Shaping a nanobody against a DUF4154 domain-containing protein

The surface this nanobody covers on its target, a DUF4154 domain-containing protein, combines helices bearing aromatic, small and basic side chains with neighbouring strands and loops.

Target sequence: MAGLSRFALRRRAVRSLALPALLAMLAWSGAAAAQPSVENQVKAAYLFKFAGFVEWPEGSFTRTDSPLQIGVAGNDALADQLEQMVAGRTVAGHAISVRKLRRGDALHGVHILFIGAGERSSVIDMLAAARGQSVLTVSDADDSIALGCMIAFVVAQDRLRFDVALGQVNSSRLRISARMLAAANRVQGAT

Starting nanobody: QVQLVETGGGLVQPGGSLRLSCTASGFTVRDYNMNWVRQAPGKGLEWLSLILAGTDDTSYADSVKGRFTISRDNAKNTLYLQMNSLQPDDTAVYFCARYEEGDLLDEDDDKGHWGQGTQVTVSS

Folding the sequences together gives this model.
């Protein structure tokens, strides 16, 4: 008895096919090229993956479940995309926390520091603040490796890639896995 | 099908030399960054050397700098690792690897192309 009423409802819905199909086609025509958004998505994906391929020295986490903190300076859009990407995810039992940082902010509890391109003095100051701490420094600023950054995002052959300053990493008590080094565009400091 | 086959391992005395070869099929080694890595008994993977696509610029881990030399022969589609002044701590399985710069972002952590490895044993 109840099955006949369900079939009648489906036949009424089928009679309206032309209008819904036309509206669906119009909704698809608005796809935009999001090249700057795609670049930040790739940077966010790398920052998340680096958390799984880097070992911090003992004592870098207060508890075994303490958050792994990624500080982002000079690119709030990247920070927002990274926060959305890592929500509900863990690396080695650590939830990931994203902090928006400014020049002069304290770096206590930060495990990864991303420094966006900007004034050279701001990049220099933030790298100096990280020096001597067990913080993986990452930047997309020009000449960031020469300024003392450990990881530099570069664009080569229309792809986002990364370079590693292995000498800087080795002096920092951080360890970068062989798999991450093998995926680098360049590794500097071992000739 | 992409394949990498390592050869040239064996038993050698301390201070000795070996040359490892990595023959590639399914791609041209000149067009890719190529790596040597090793795994000693009971240890994790250790990155050793990188040769860049196109330019042939090279990089080395501090543990092998000055003793090991990466090179390639494009006519033979073959990557080499010349190992000199070998020490017992160089005992490991040696692998060649091809990584593209985006391979780290794959959800499958086994992405990348590796050979089966060749055993090097340095023993007095």
């Amino acid at each position: 008895m109840a099955g006949l009423s369900r079939f009648a409802l489906r036949r009424r819905a089928v009679r309206s096919l032309a209008l819904p199909a036309l509206l669906a086609m119009l909704a698809w025509s608005g796809a935009a090229a999001a090249q700057p958004s795609v670049e930040n998505q790739v940077k966010a994906a790398y920052l998340f993956k680096f958390a799984g391929f880097v070992e911090w020295p003992e004592g870098s986490f207060t508890r075994t479940d303490s958050p792994l903190q990624i500080g982002v300076a000079g690119n709030d859009a990247l920070a927002d995309q990274l926060e959305q990407m890592v929500a509900g995810r863990t690396v080695a039992g650590h939830a990931i926390s994203v902090r928006k940082l400014r020049r002069g902010d304290a770096l206590h509890g930060v495990h990864i520091l991303f420094i966006g391109a900007g004034e050279r003095s701001s990049v220099i100051d933030m790298l100096a603040a990280a020096r001597g701490q067990s913080v993986l420094t990452v930047s997309d600023a020009d000449d960031s490796i020469a300024l003392g950054c450990m990881i530099a995002f570069v664009v080569a052959q229309d792809r986002l890639r990364f370079d590693v300053a292995l000498g800087q990493v080795n002096s920092s008590r951080l360890r970068i896995s062989a798999r991450m080094l093998a995926a680098a565009n360049r590794v500097q400091g071992a000739t | 099908q992409v394949q990498l086959v390592e050869t040239g391992g064996g038993l050698v005395q301390p201070g000795g030399s070996l040359r490892l070869s990595c023959t590639a099929s399914g791609f041209t080694v000149r067009d890719y960054n190529m790596n040597w890595v090793r795994q000693a008994p009971g240890k994790g993977l250790e990155w050793l050397s990188l040769i860049l696509a196109g330019t042939d610029d090279t990089s080395y881990a501090d543990s092998v700098k000055g003793r090991f030399t990466i090179s390639r022969d494009n006519a033979k589609n073959t990557l080499y690792l010349q190992m000199n002044s070998l020490q017992p701590d160089d005992t490991a399985v040696y692998f060649c690897a091809r990584y593209e710069e985006g391979d780290l972002l794959d959800e499958d952590d086994d992405k990348g192309h590796w050979g089966q490895g060749t055993q090097v044993t340095v023993s007095s």

All structures and binding outcomes here are computational estimates, and none has been measured. Numbering runs sequentially along each chain, not by an antibody scheme, and every substitution is in the binder.

Is Y99M, in CDR3, a downgrade from the starting design? No, it is a predicted upgrade and becomes the incumbent, the design on which the next round builds. Tyrosine rests against target A182 and A183; methionine keeps both contacts and adds R179, while binder E101 gains contact with target Y46. The wider packing, rather than methionine as such, probably helps.

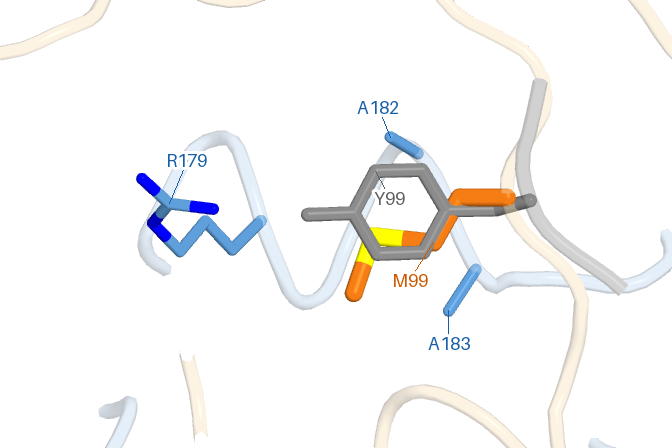
Y99M beside target R179, A182 and A183, with the old side chain gray, the new one orange and target residues blue. Throughout, dashed lines are the polar contacts of just the one model drawn; the text counts only contacts that most of the models share.

What is the binding outcome of N35I/L104F/D106Q? Predicted binding is greatly impaired, so the incumbent stays. Beforehand, N35 in CDR1 hydrogen-bonds to the backbone of target A182. In CDR3, L104 nestles among target Y46, F53, F162, M180 and A183, and the D106 backbone bonds to target K49. The variant cannot be placed reliably, and no single substitution can be blamed.

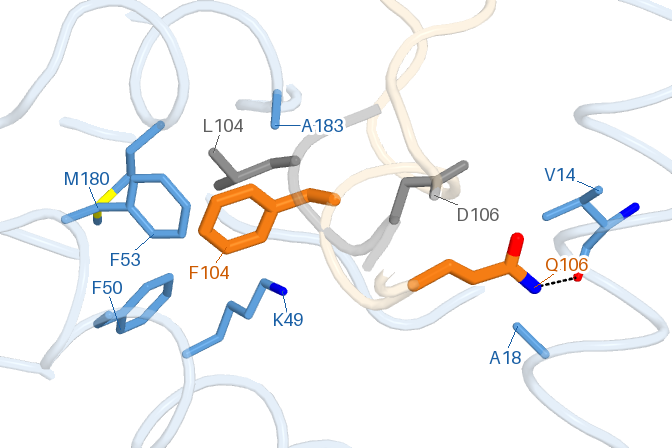
L104F and D106Q, with target K49, F50, F53, M180 and A183.

How does the CDR3 variant D109S bind compared with the incumbent? It is expected to bind about as well and is not kept. Serine gives up a salt bridge to target K49, and binder L45 and D106 lose contacts with target R179 and K49, respectively. The bridge appears dispensable, perhaps because pairing charges barely repays the cost of removing their water.

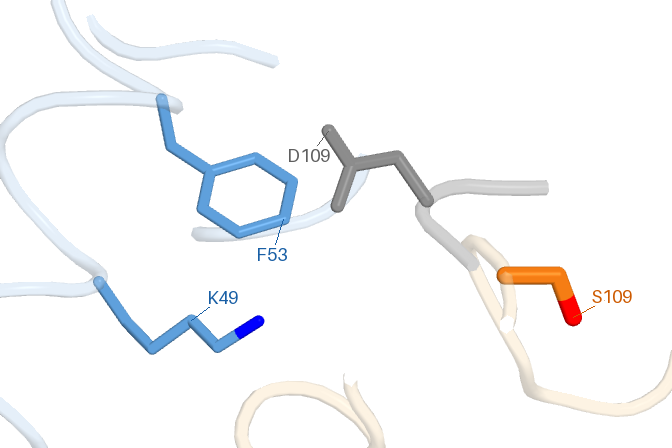
D109S, with target K49 and F53.

Is G102E harmful or helpful to the complex? Very helpful, by prediction, and it is carried forward. This CDR3 glycine only grazes target R11, whereas glutamate forms a salt bridge with target R159; binder D109 also gains packing against target F53. The charge pair may help in this pose, as may replacing a flexible glycine.

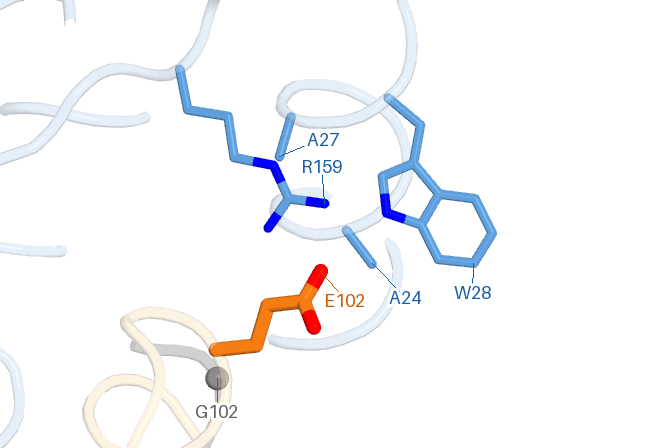
G102E, with the old binder laid onto the new pose, near target A24, A27, W28 and R159.

Should D103S be considered a downgrade? Yes, a large predicted one, and it is discarded. The CDR3 aspartate has no lasting target contact, and serine merely brushes target A183. Yet binder M99 loses its packing against target R179, and binder D106 its backbone bond to target K49. The aspartate may therefore support the loop's shape indirectly.

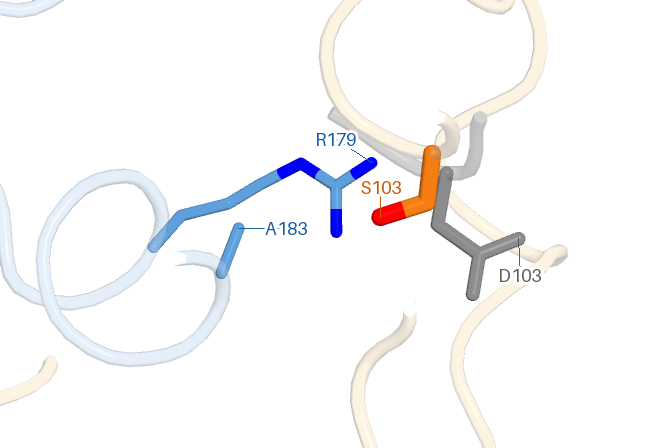
D103S, with target R179 and A183.

What does D109P do to binding? It improves predicted binding and joins the incumbent. Aspartate pairs with target K49 and leans on F53, while proline only skims target F53 and R179. The pose shifts: binder D110 gains a backbone hydrogen bond and a salt bridge to target R179, though binder L104 leaves target Y46. Since serine removes the same charge without benefit, proline's restricted backbone is the likelier explanation.

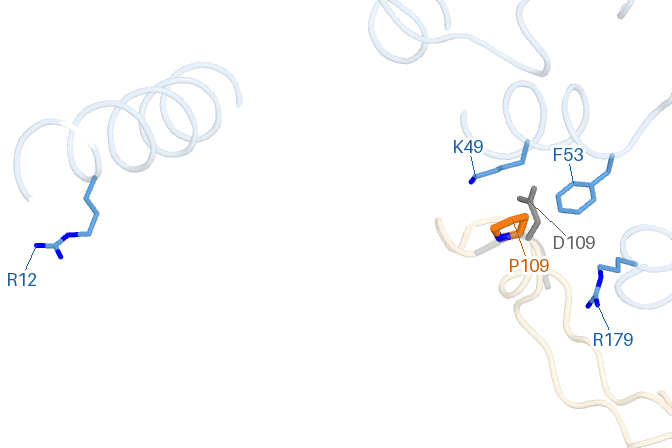
D109P, with target R12, K49, F53 and R179.

How does D106S compare with the incumbent? Its modelled binding is much the same, and it is set aside. The hydrogen bond to target K49 survives, as suits a bond made by the backbone. The pose shifts and binder D110 loses its salt bridge to target R179, at no evident net cost.

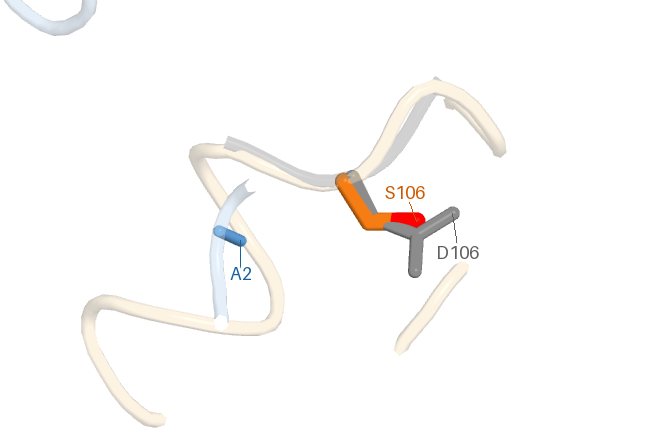
D106S, with target A2.

Does S59L/L105M/K111Q harm or help the complex? It is predicted to do great harm and is dropped. In the incumbent, S59 in CDR2 hydrogen-bonds to the backbone of target V187. In CDR3, L105 lies against target A45 and Y46, and K111 grazes target R179. Leucine lacks serine's hydroxyl, but with three substitutions and no dependable pose, the cause remains open.

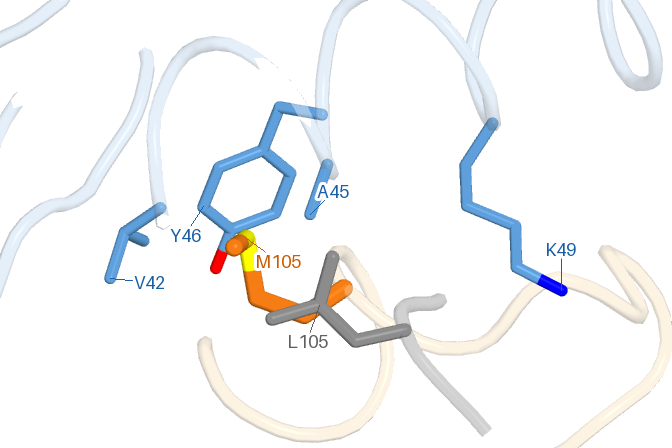
L105M, with the variant laid onto the earlier pose, beside target V42, A45, Y46 and K49.

Is L104I a step down from the incumbent? No, it is computed to be essentially a lateral move, and leucine stays. Both side chains contact target F53, F162 and M180; isoleucine trades target A183 for Y46 and F50. This hydrophobic pocket seems to accept more than one nonpolar shape.

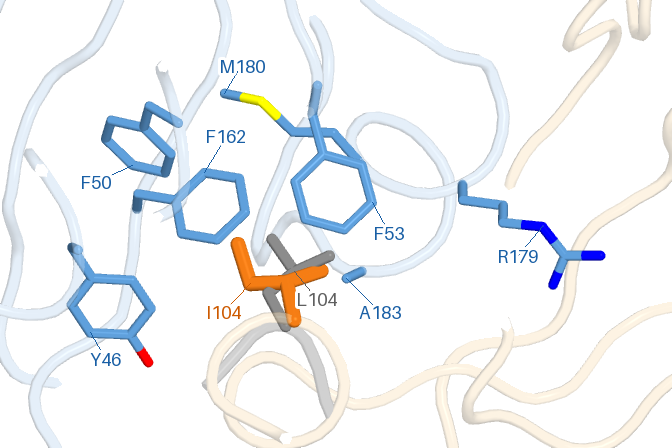
L104I among target Y46, F50, F53, F162, M180 and A183.

How does binding fare with L105E? It is predicted to be impaired, so the incumbent stands. Leucine's packing against target A45 and Y46 gives way to a glancing contact with F53. Binder P109 gains a backbone bond to target R179, but binder L50, D106 and D110 lose contacts with target V187, K49 and R179, respectively. A carboxylate probably suits this nonpolar patch poorly.

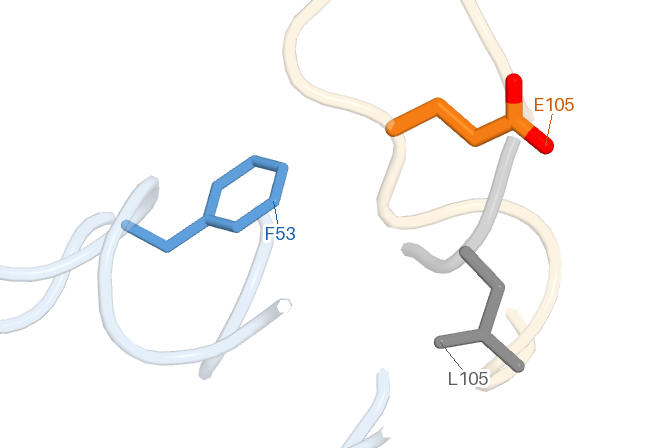
L105E, with the old binder laid onto the new pose, near target F53.

How does M99Y/L104F/D110N bind relative to the incumbent? It is predicted to bind more tightly, and all three substitutions are kept. The restored tyrosine contacts target R179, A182 and A183, as methionine does. Phenylalanine retains leucine's contacts and adds target Y46, K49 and F50, plus a backbone bond to K49. In CDR3, N110 makes a hydrogen bond to target R179 in place of aspartate's salt bridge and backbone bond.

As the pose shifts, binder L52 meets target N185 and binder D62 meets target G189 and A190, while binder N33 loses its bonds to target A184 and N185, and binder W47 leaves target L166. A ring filling an aromatic pocket plausibly explains the gain, but no variant isolates it, and L104F also belongs to the unsuccessful N35I/L104F/D106Q.

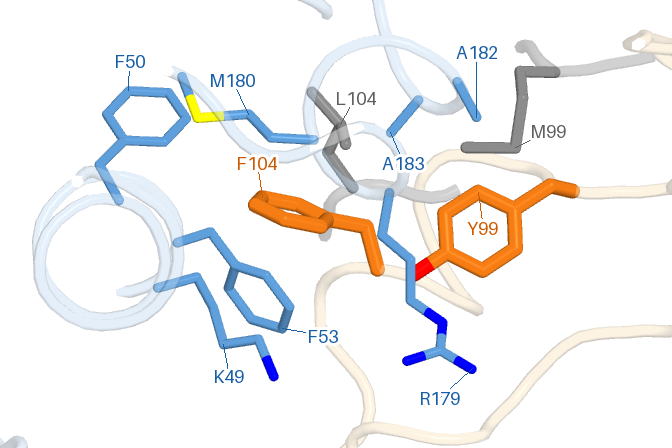
L104F and M99Y, with target K49, F50, F53, R179, M180, A182 and A183.

Is L52Q/S59T/E102L harmful or helpful? Neither; it is roughly neutral in the prediction and is not adopted. In CDR2, Q52 replaces packing against target N185 with a bond to its backbone, and both bonds to and rests against target R186. T59 preserves serine's contacts with target V187. Binder position 102 has no stable contact before or after, so its earlier salt bridge is already absent. In the shifted pose, binder N33 and W47 recover their lost contacts while D62 and N110 lose theirs, so gains and losses may cancel.

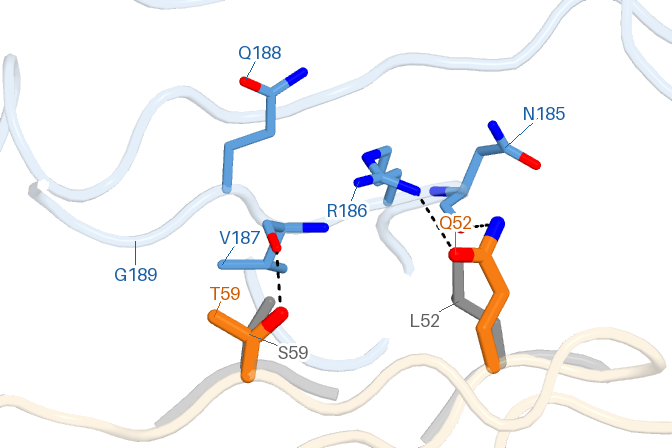
S59T and L52Q, with the old binder laid onto the new pose, along target N185 to G189.

Does L105V count as a downgrade? Yes, a severe one by prediction, and leucine remains. Valine still contacts target Y46 but misses A45. The pose moves, with binder D62 gaining packing against target A190 and binder N110 losing its bond to target R179. Being nonpolar is apparently insufficient here without leucine's reach and shape.

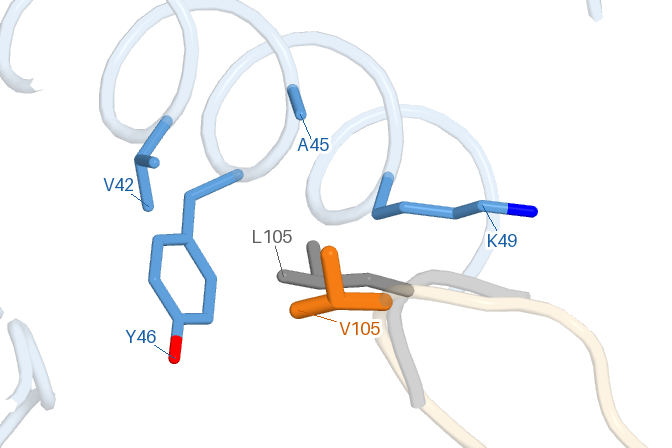
L105V, with target V42, A45, Y46 and K49.

What is the outcome of F104Q? Predicted binding is sharply impaired, and the substitution is rejected. Phenylalanine contacts target Y46, K49, F50, F53, F162, M180 and A183, whereas the glutamine variant yields no trustworthy pose. A polar amide probably cannot satisfy its hydrogen bonds in a pocket that accommodates leucine, isoleucine and phenylalanine.

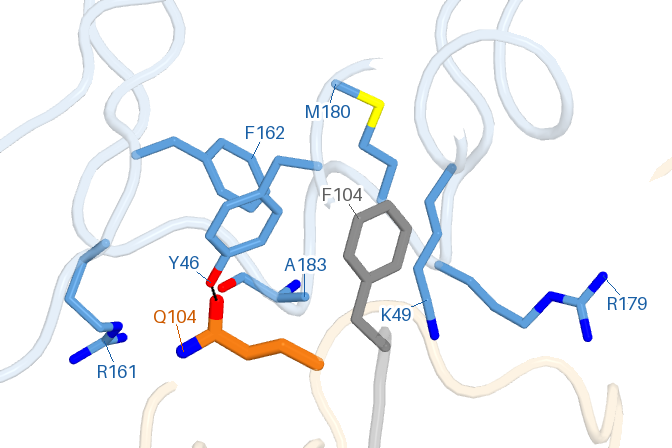
F104Q, with target Y46, K49, F162, M180 and A183.

How does the CDR3 variant E107V bind next to the incumbent? It is expected to bind far more weakly and is not kept. Glutamate has no persistent target contact, and valine only brushes target K49. The pose shifts: binder W47 gains target L166 and binder L50 and L52 gain target R186, while binder L52 leaves target N185 and binder D62 leaves target G189 and A190. These contacts do not explain so large a loss; longer-range attraction to the basic surface might.

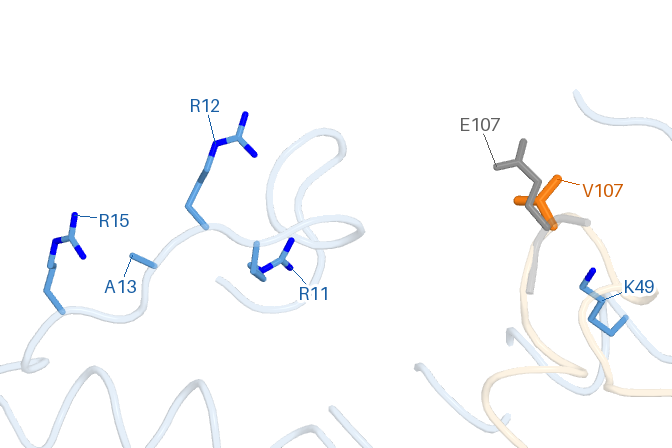
E107V, with target R11, R12, A13, R15 and K49.

Is E107W/P109V/N110Y helpful or harmful? Very harmful, as modelled, and the incumbent holds. Binder P109 and N110 both hydrogen-bond to target R179 beforehand, proline through its backbone, while binder E107 has no steady partner. No reliable pose emerges afterwards, so lost charge, lost rigidity and added bulk cannot be separated.

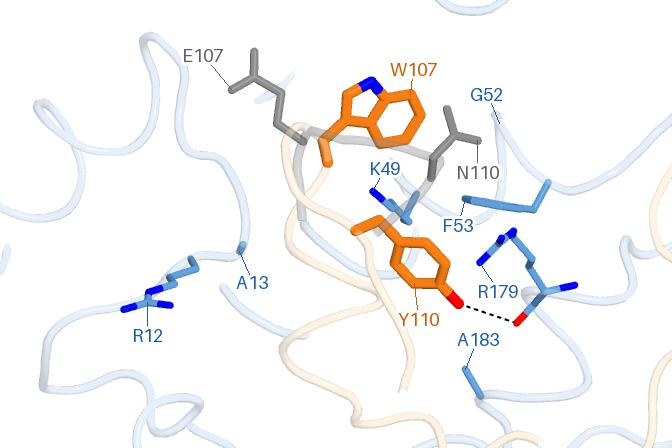
E107W and N110Y, with target R12, K49, F53, R179 and A183.

The best design overall is G102E/L104F/D109P/D110N, with position 99 back to tyrosine. Its interface is confidently modelled, and its predicted binding is far better than the starting design's.

Final nanobody: QVQLVETGGGLVQPGGSLRLSCTASGFTVRDYNMNWVRQAPGKGLEWLSLILAGTDDTSYADSVKGRFTISRDNAKNTLYLQMNSLQPDDTAVYFCARYEEEDFLDEDPNKGHWGQGTQVTVSS

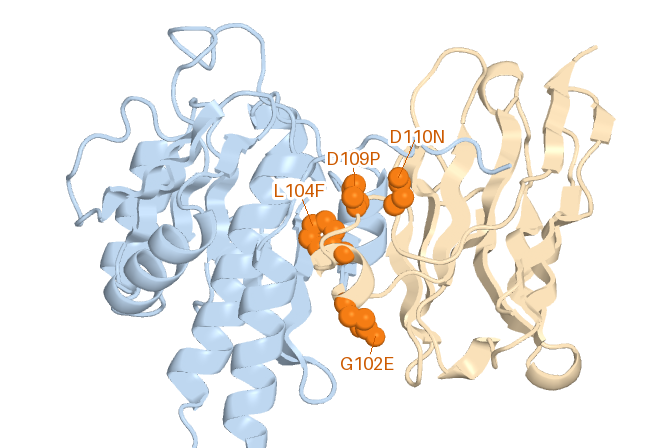
The whole final complex, with the target pale blue, the binder pale orange and side chains that differ from the start as orange spheres.

The predictions favor a hydrophobic CDR3 anchor: a large nonpolar side chain at binder 104, phenylalanine in the best design, for the pocket around target F53, F162 and M180, and leucine at binder 105 against target A45 and Y46. Tyrosine or methionine at binder 99 covers target A182 and A183. Proline at binder 109 and a hydrogen-bonding residue at 110 suit target R179, while binder E100 and E101 pair with target R159, and the latter also with target R161. Glutamate is favored over glycine at binder 102, though its salt bridge does not persist.

Outside CDR3, the modelled interface includes binder N35 against target A182, binder W47 against target A178, L181, A182 and V187, and a small hydroxyl side chain at binder 59 bonding to the target V187 backbone. The predictions disfavor a polar side chain at binder 104, a charged or shorter one at 105, and removing the binder's acidic D103 or E107, even though neither holds a steady contact with the target.